Design review of a nanobody against a bacterial DUF5678 domain-containing protein

The surface that this nanobody covered on the DUF5678 domain-containing protein spanned strands and their neighbouring helices and loops. It offered a largely hydrophobic patch of tyrosine, leucine, valine and methionine side chains, bordered by lysines.

Target sequence: MYKTKFSNDEYFRKNFTELVNKYGGLWIAIAGGKKVMVGPKHMLSEMFKKARKKFPGDTPLISPIPKKEEIQCIL

Starting nanobody: QVQLVESGGGLVQAGGSLRLSCAASGFTSSIFMEWWYRQAPGKEREWVAAILVENGTTWYADSVKGRFTISRDNAKNTVYLQMNSLKPEDTAVYYCNVDVDSDDDDYKDYWGQGTQVTVSA

Modelled complex:
């Protein structure tokens, strides 16, 4: 049994490949260690509000999700 | 049971139009976002369009902006993709997908079987 995920940064790091494949080019709001909403840059205010409403005691992580072609030869 | 059924695909000439439908049923949680994805042969599935159910706000991938329109009929629980000015590079299997407003630990991605769109030159 894994320990409960409490870090928003850990969620992003562990799920990065899936997020790129599914949502490349958009932004993600993470709170409570979970994906709250994915959307375009012009929706960031609404995404932040939703994350704060759902997890009021947590500071949301707002991060861009790169497109696959924007990820240069890391591997 | 949760079900997403895509329909409306077919063969169309470049410059033509098609309207895809996705009927959603069996959801117990509120759907808050609906998406259209597509997957061309030999390529990865990519998002195309999205709609926020509560207020109808939409956004599109750059490759389809201005040509495709996503919309929703809340009474029928059905989402549509109106595809205009179709190009051969739009050839793909089109899938709908939903985000539900649930904190369920048994979260599953819900995908339909897809509907084929083929655009000939």
């Amino acid at each position: 049994m894994y320990k409960t995920k409490f870090s928003n940064d850990e969620y992003f790091r562990k799920n990065f490949t899936e997020l790129v494949n599914k949502y490349g080019g958009l932004w993600i709001a993470i709170a409570g260690g979970k994906k709250v909403m994915v959307g375009p840059k012009h929706m960031l205010s609404e995404m932040f509000k939703k994350a704060r409403k759902k997890f009021p005691g947590d500071t949301p992580l707002i991060s861009p999700i790169p497109k696959k072609e924007e990820i240069q030869c890391i591997l | 049971q949760v079900q997403l059924v895509e329909s409306g695909g077919g063969l169309v000439q470049a410059g033509g139009s098609l309207r895809l439908s996705c009927a959603a049923s069996g959801f117990t949680s509120s759907i808050f976002m609906e998406w259209w994805y597509r997957q061309a042969p030999g390529k990865e599935r990519e998002w195309v369009a999205a709609i926020l159910v509560e207020n109808g706000t939409t956004w599109y991938a750059d490759s389809v902006k201005g040509r495709f329109t996503i919309s929703r009929d809340n009474a029928k629980n059905t989402v549509y993709l109106q595809m205009n000015s179709l190009k051969p590079e739009d050839t793909a299997v089109y899938y709908c997908n939903v985000d539900v407003d649930s904190d369920d630990d048994d979260y599953k991605d819900y995908w339909g079987q897809g509907t084929q769109v083929t655009v000939s030159a």

All structures and binding changes described here were computed, and none was measured in the laboratory. Residues are numbered sequentially along each chain, not by an antibody scheme. Each mutant was made from and compared with the parent, the best design up to that point.

In the starting model, binder W35 and W47 lay against target Y23 and L26, while binder W59 covered target G39, P40 and M43. Binder E44, D99, D101 and D109 formed salt bridges with target K68, K35, K50 and K22, respectively.

Following M33V in CDR1, the complex showed improved predicted binding. The methionine had rested against target M37, whereas the shorter valine made no lasting contact with the target. The contacts did not explain the gain, although a compact, branched side chain may have steadied the loop. This mutant became the parent.

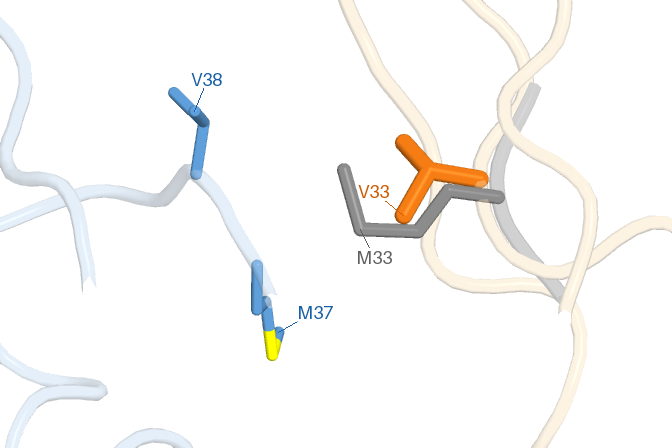
M33V is shown near target M37 and V38, with the old side chain gray, the new one orange and target residues blue. These views use one predicted model apiece and draw its polar contacts as dashes; only those that persist from model to model count as bonds in the text.

The D99R mutant, edited in CDR3, was predicted to be a far weaker binder than the parent. The aspartate had paired with target K35, and with arginine the binder could not be placed reliably. Putting a positive charge beside that lysine probably turned attraction into repulsion. D99 stayed.

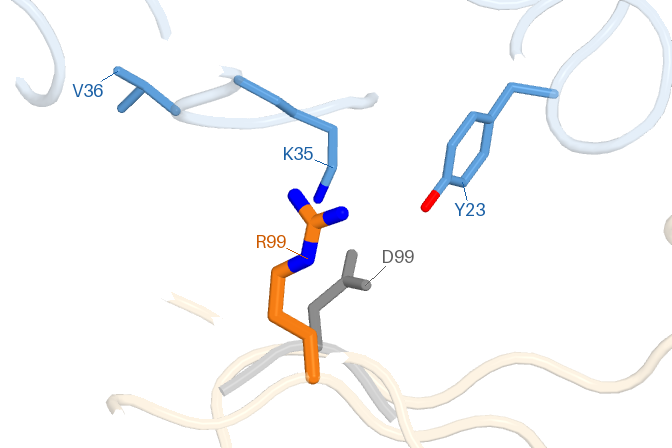
D99R is laid onto the parent's pose beside target Y23, K35 and V36.

The modelled binding of the CDR3 mutant S102Q paralleled that of the parent. Both residues hydrogen-bonded to target K54 through the backbone, an interaction that need not depend on the side chain. Binder D99 gained a hydrogen bond to target Y23 without evident benefit, and the edit was not kept.

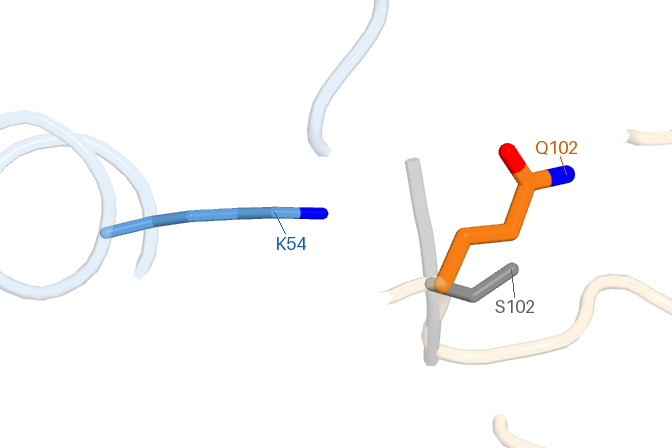
S102Q is shown with target K54.

According to the structural model, S102E left binding essentially unaffected. The glutamate lost the backbone bond to target K54 and formed no salt bridge in its place. Binder L52 gained contact with target M37, while binder D62 and W111 parted from target K67 and K22, respectively. These shifts either balanced out or mattered little, and S102 stayed.

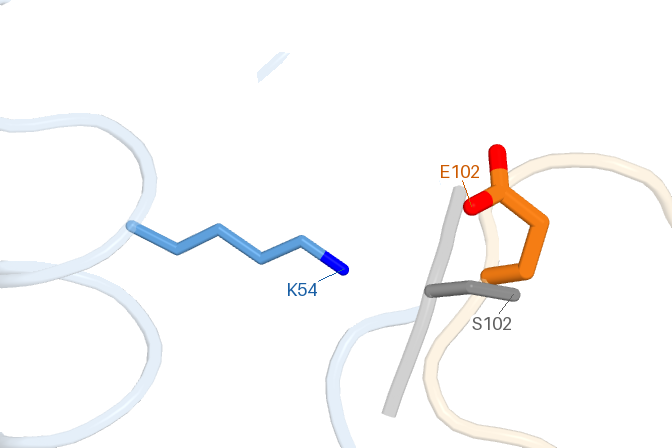
S102E is shown with target K54.

D105S in CDR3 appeared inconsequential for predicted binding. Neither residue held a steady contact with the target. Binder D62 and W111 again lost their contacts with target K67 and K22, suggesting that both interactions were dispensable. The parent was retained.

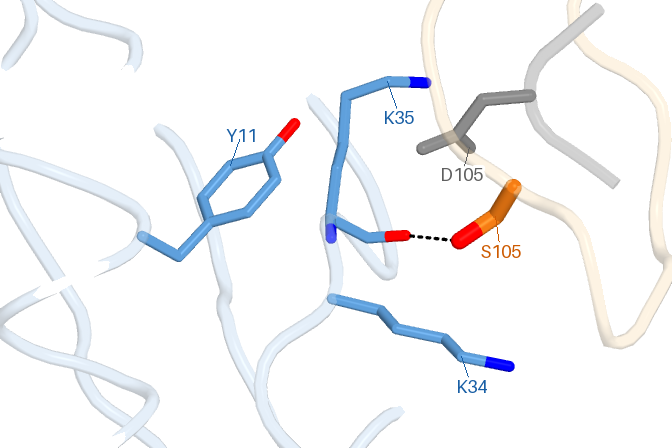
D105S is shown with target Y11, K34 and K35.

Carrying W35D in CDR1, the binder formed a far weaker predicted interaction than the parent did. The tryptophan had spread across target Y23, L26 and V38, and the mutant had no dependable binding arrangement. A small, charged side chain presumably could not cover this patch and would be costly to bury there. W35 stayed.

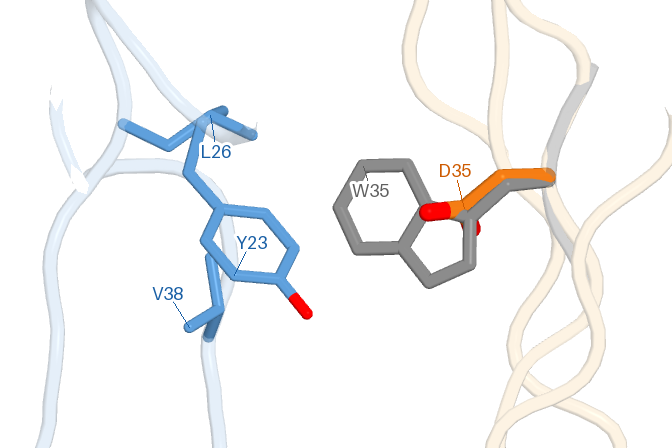
W35D is laid onto the parent's pose beside target Y23, L26 and V38.

Following D99Y, the complex showed severely impaired binding in the prediction. Tyrosine lacked the charge for the salt bridge to target K35, and the binder's placement became uncertain. An aromatic ring apparently could not substitute for the carboxylate, even near hydrophobic target residues, and the edit was dropped.

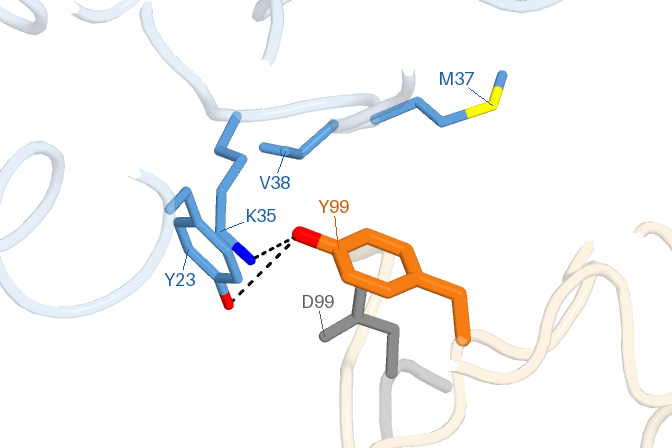
D99Y is shown with target Y23, K35, M37 and V38.

The CDR3 mutant D109M was computed to be a weaker binder than the parent. In the parent, the aspartate sat near the similarly charged target E18. Methionine removed that apparent repulsion and lay against target Y23, but target K22 lost its hydrogen bond with binder N97 and its packing with binder W111. The acid may have helped to hold that lysine in place, and it was retained.

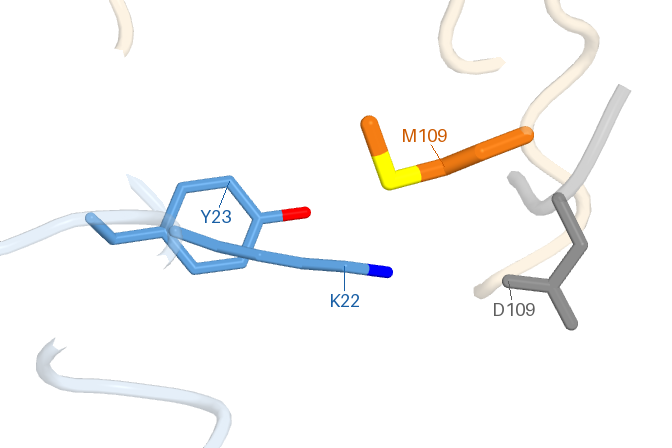
D109M is shown with target K22 and Y23, with the parent laid onto the mutant's pose.

In predicted binding, D99S underperformed the parent by a wide margin. Serine lost the salt bridge to target K35 and found no stable partner, and binder N97 and W111 separated from target K22. New contacts from binder D103 to target K34 and from binder Y107 to target K35 did not compensate. Since serine is small, crowding alone seemed unlikely to explain the losses at this position. The parent stood.

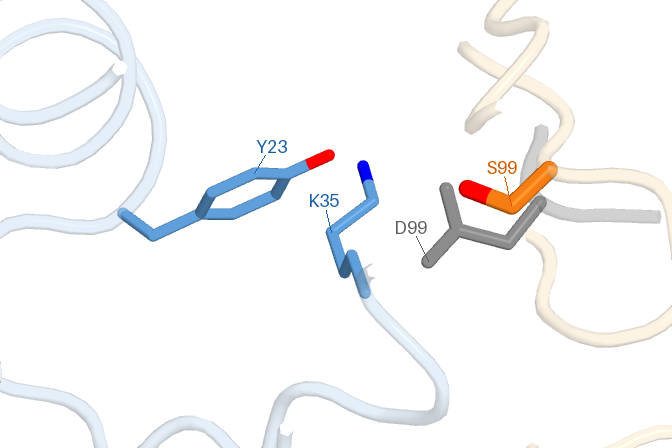
D99S is shown with target Y23 and K35.

According to the model, D99H greatly decreased binding. Histidine leaned on target Y23 and hydrogen-bonded to it, and binder Y107 reached target K35. However, the salt bridge was gone, as were the contacts of binder N97 and W111 with target K22. Hydrogen bonding and packing seemed a poor exchange for the negative charge, and the edit was discarded.

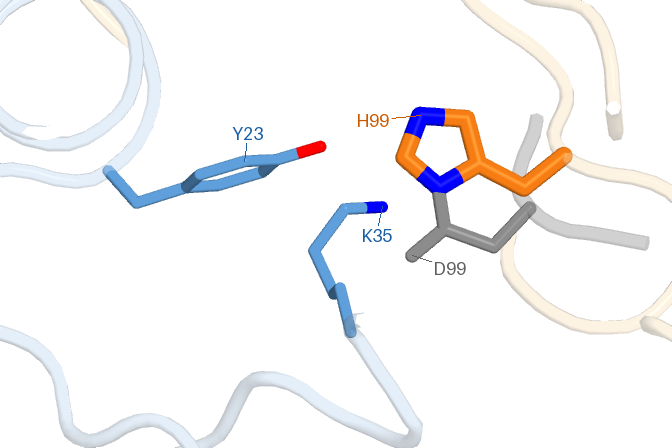
D99H is shown with target Y23 and K35.

N97Y in CDR3 appeared detrimental to modelled binding. The asparagine had hydrogen-bonded to target K22, whereas the bulkier tyrosine bonded to and rested on target Y23. Binder W111 also left target K22. Because that packing had been lost harmlessly before, the asparagine's hydrogen bond was the likelier cost. N97 stayed.

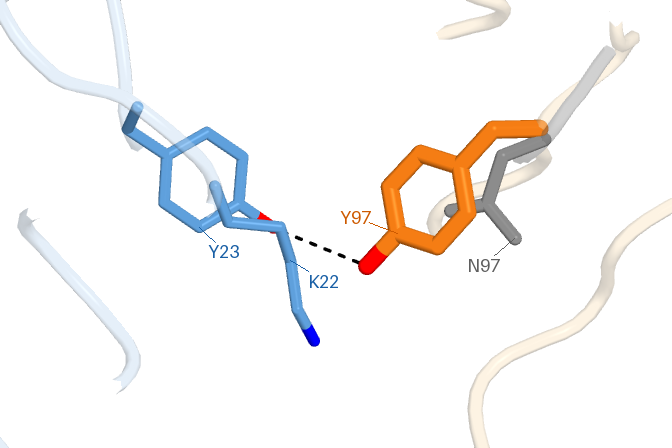
N97Y is shown with target K22 and Y23.

Carrying W59F in CDR2, the binder was expected to interact more weakly than the parent. Phenylalanine preserved the contacts with target L26, P40 and M43 but no longer reached target G39. The broader tryptophan ring probably fitted better over the backbone left exposed at this glycine. W59 was kept.

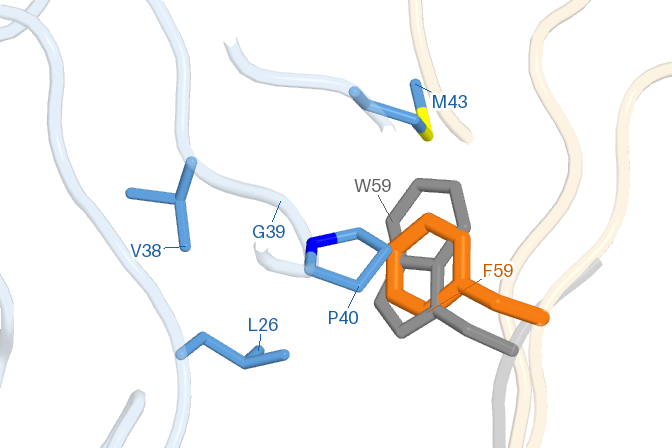
W59F is shown with target L26, V38, G39, P40 and M43.

Following D99V, computed binding was sharply impaired. Valine could not form the salt bridge to target K35, and the model gave no trustworthy complex from which to read new contacts. As with the other replacements here, the missing negative charge was the simplest explanation. The parent was unchanged.

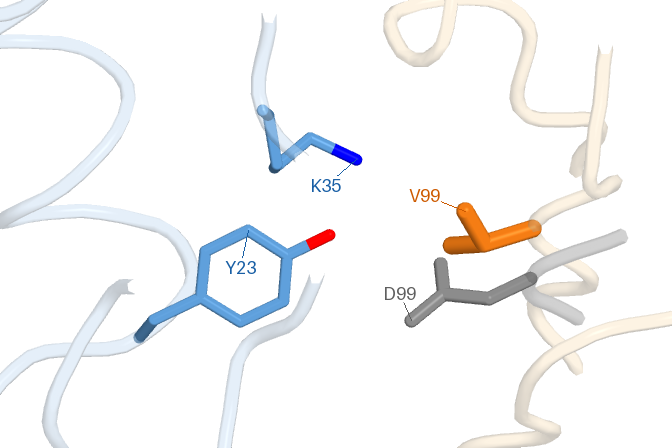
D99V is shown with target Y23 and K35.

The CDR3 mutant D103A was predicted to bind neither more strongly nor more weakly than the parent. The aspartate had only grazed target K54, and alanine merely brushed target K34 and K54, so there was seemingly little to lose. Binder D99 gained a hydrogen bond to target Y23. The edit was not carried forward.

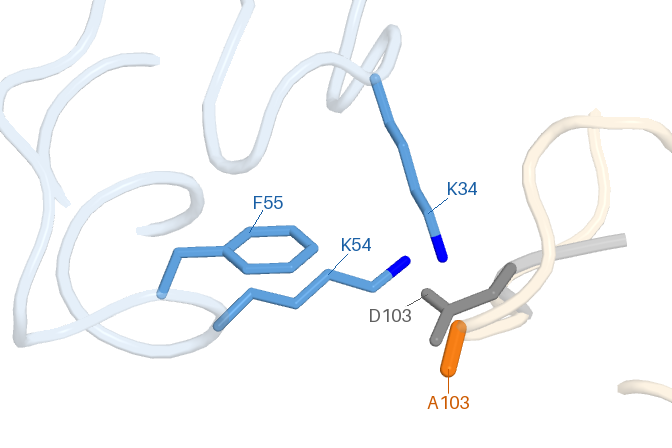
D103A is shown with target K34, K54 and F55.

The expected binding of D103G was on a par with that of the parent. Glycine made only glancing contact with target K34, K35 and K54, while binder D105 gained a salt bridge to target K35. This stretch of the loop appeared to tolerate losing a side chain, and the parent was retained.

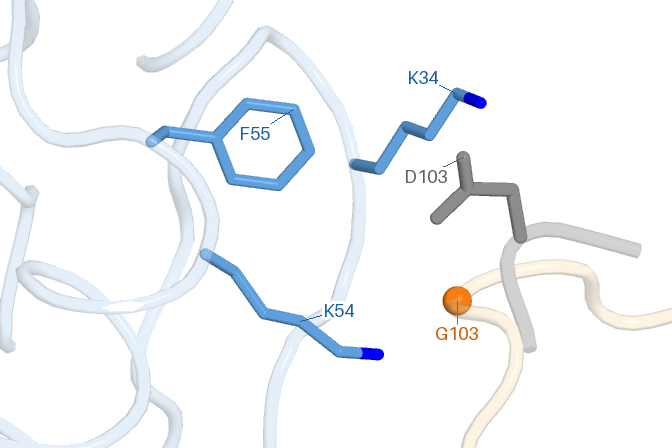
D103G is shown with target K34, K54 and F55.

According to the structural model, F32L in CDR1 increased binding. Leucine sat against target M37 and K50, as phenylalanine had. Elsewhere, binder L52 met target M37, binder D99 hydrogen-bonded to target Y23, and binder D103 gained a backbone hydrogen bond to target K34, while binder D62 lost its salt bridge to target K67. The smaller hydrophobic residue may have let the loops settle more closely, though no single new contact could be credited. The edit was kept.

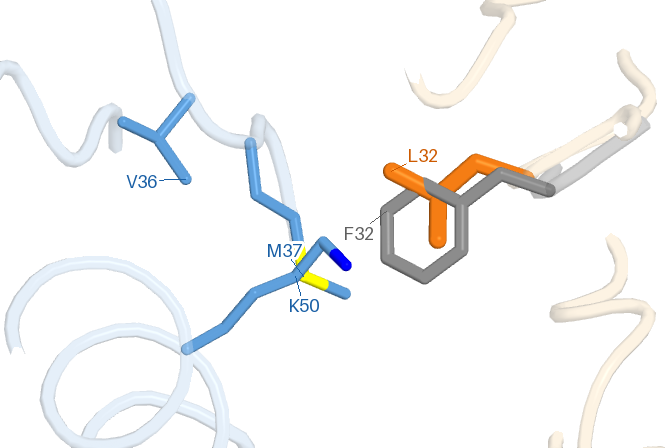
F32L is shown with target V36, M37 and K50.

The best design overall was F32L/M33V. It had a confidently modelled interface and was predicted to bind far better than the starting nanobody.

Final nanobody: QVQLVESGGGLVQAGGSLRLSCAASGFTSSILVEWWYRQAPGKEREWVAAILVENGTTWYADSVKGRFTISRDNAKNTVYLQMNSLKPEDTAVYYCNVDVDSDDDDYKDYWGQGTQVTVSA

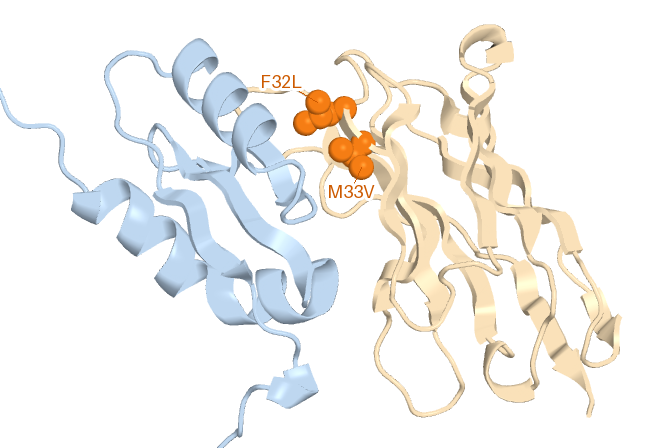
The final complex is shown with the target pale blue, the binder pale orange and the F32L/M33V side chains as orange spheres.

For this target, the predictions favored broad aromatic rings on the hydrophobic patch: binder W35 over target Y23, L26 and V38, and binder W59 over target G39, P40 and M43. Binder Y37 and W47 also lined the interface, and binder E44 and D101 paired with target lysines, but none of these was edited. Near target M37, the smaller hydrophobic residues leucine and valine were preferred at binder positions 32 and 33.

Among the polar positions, the predictions most strongly favored aspartate at binder position 99, where every replacement tried was very costly. Its charge near target K35 was the likely reason, although in the final model it contacted target Y23 instead. Binder N97 and D109 were also worth preserving, apparently to support the hydrogen bond to target K22, whereas the edits at binder positions 102, 103 and 105 made little difference. The changes to avoid, by these predictions, were removing the acid at 99, replacing W35 or W59 with smaller residues, and trading the polar hold on target K22 for extra packing against target Y23.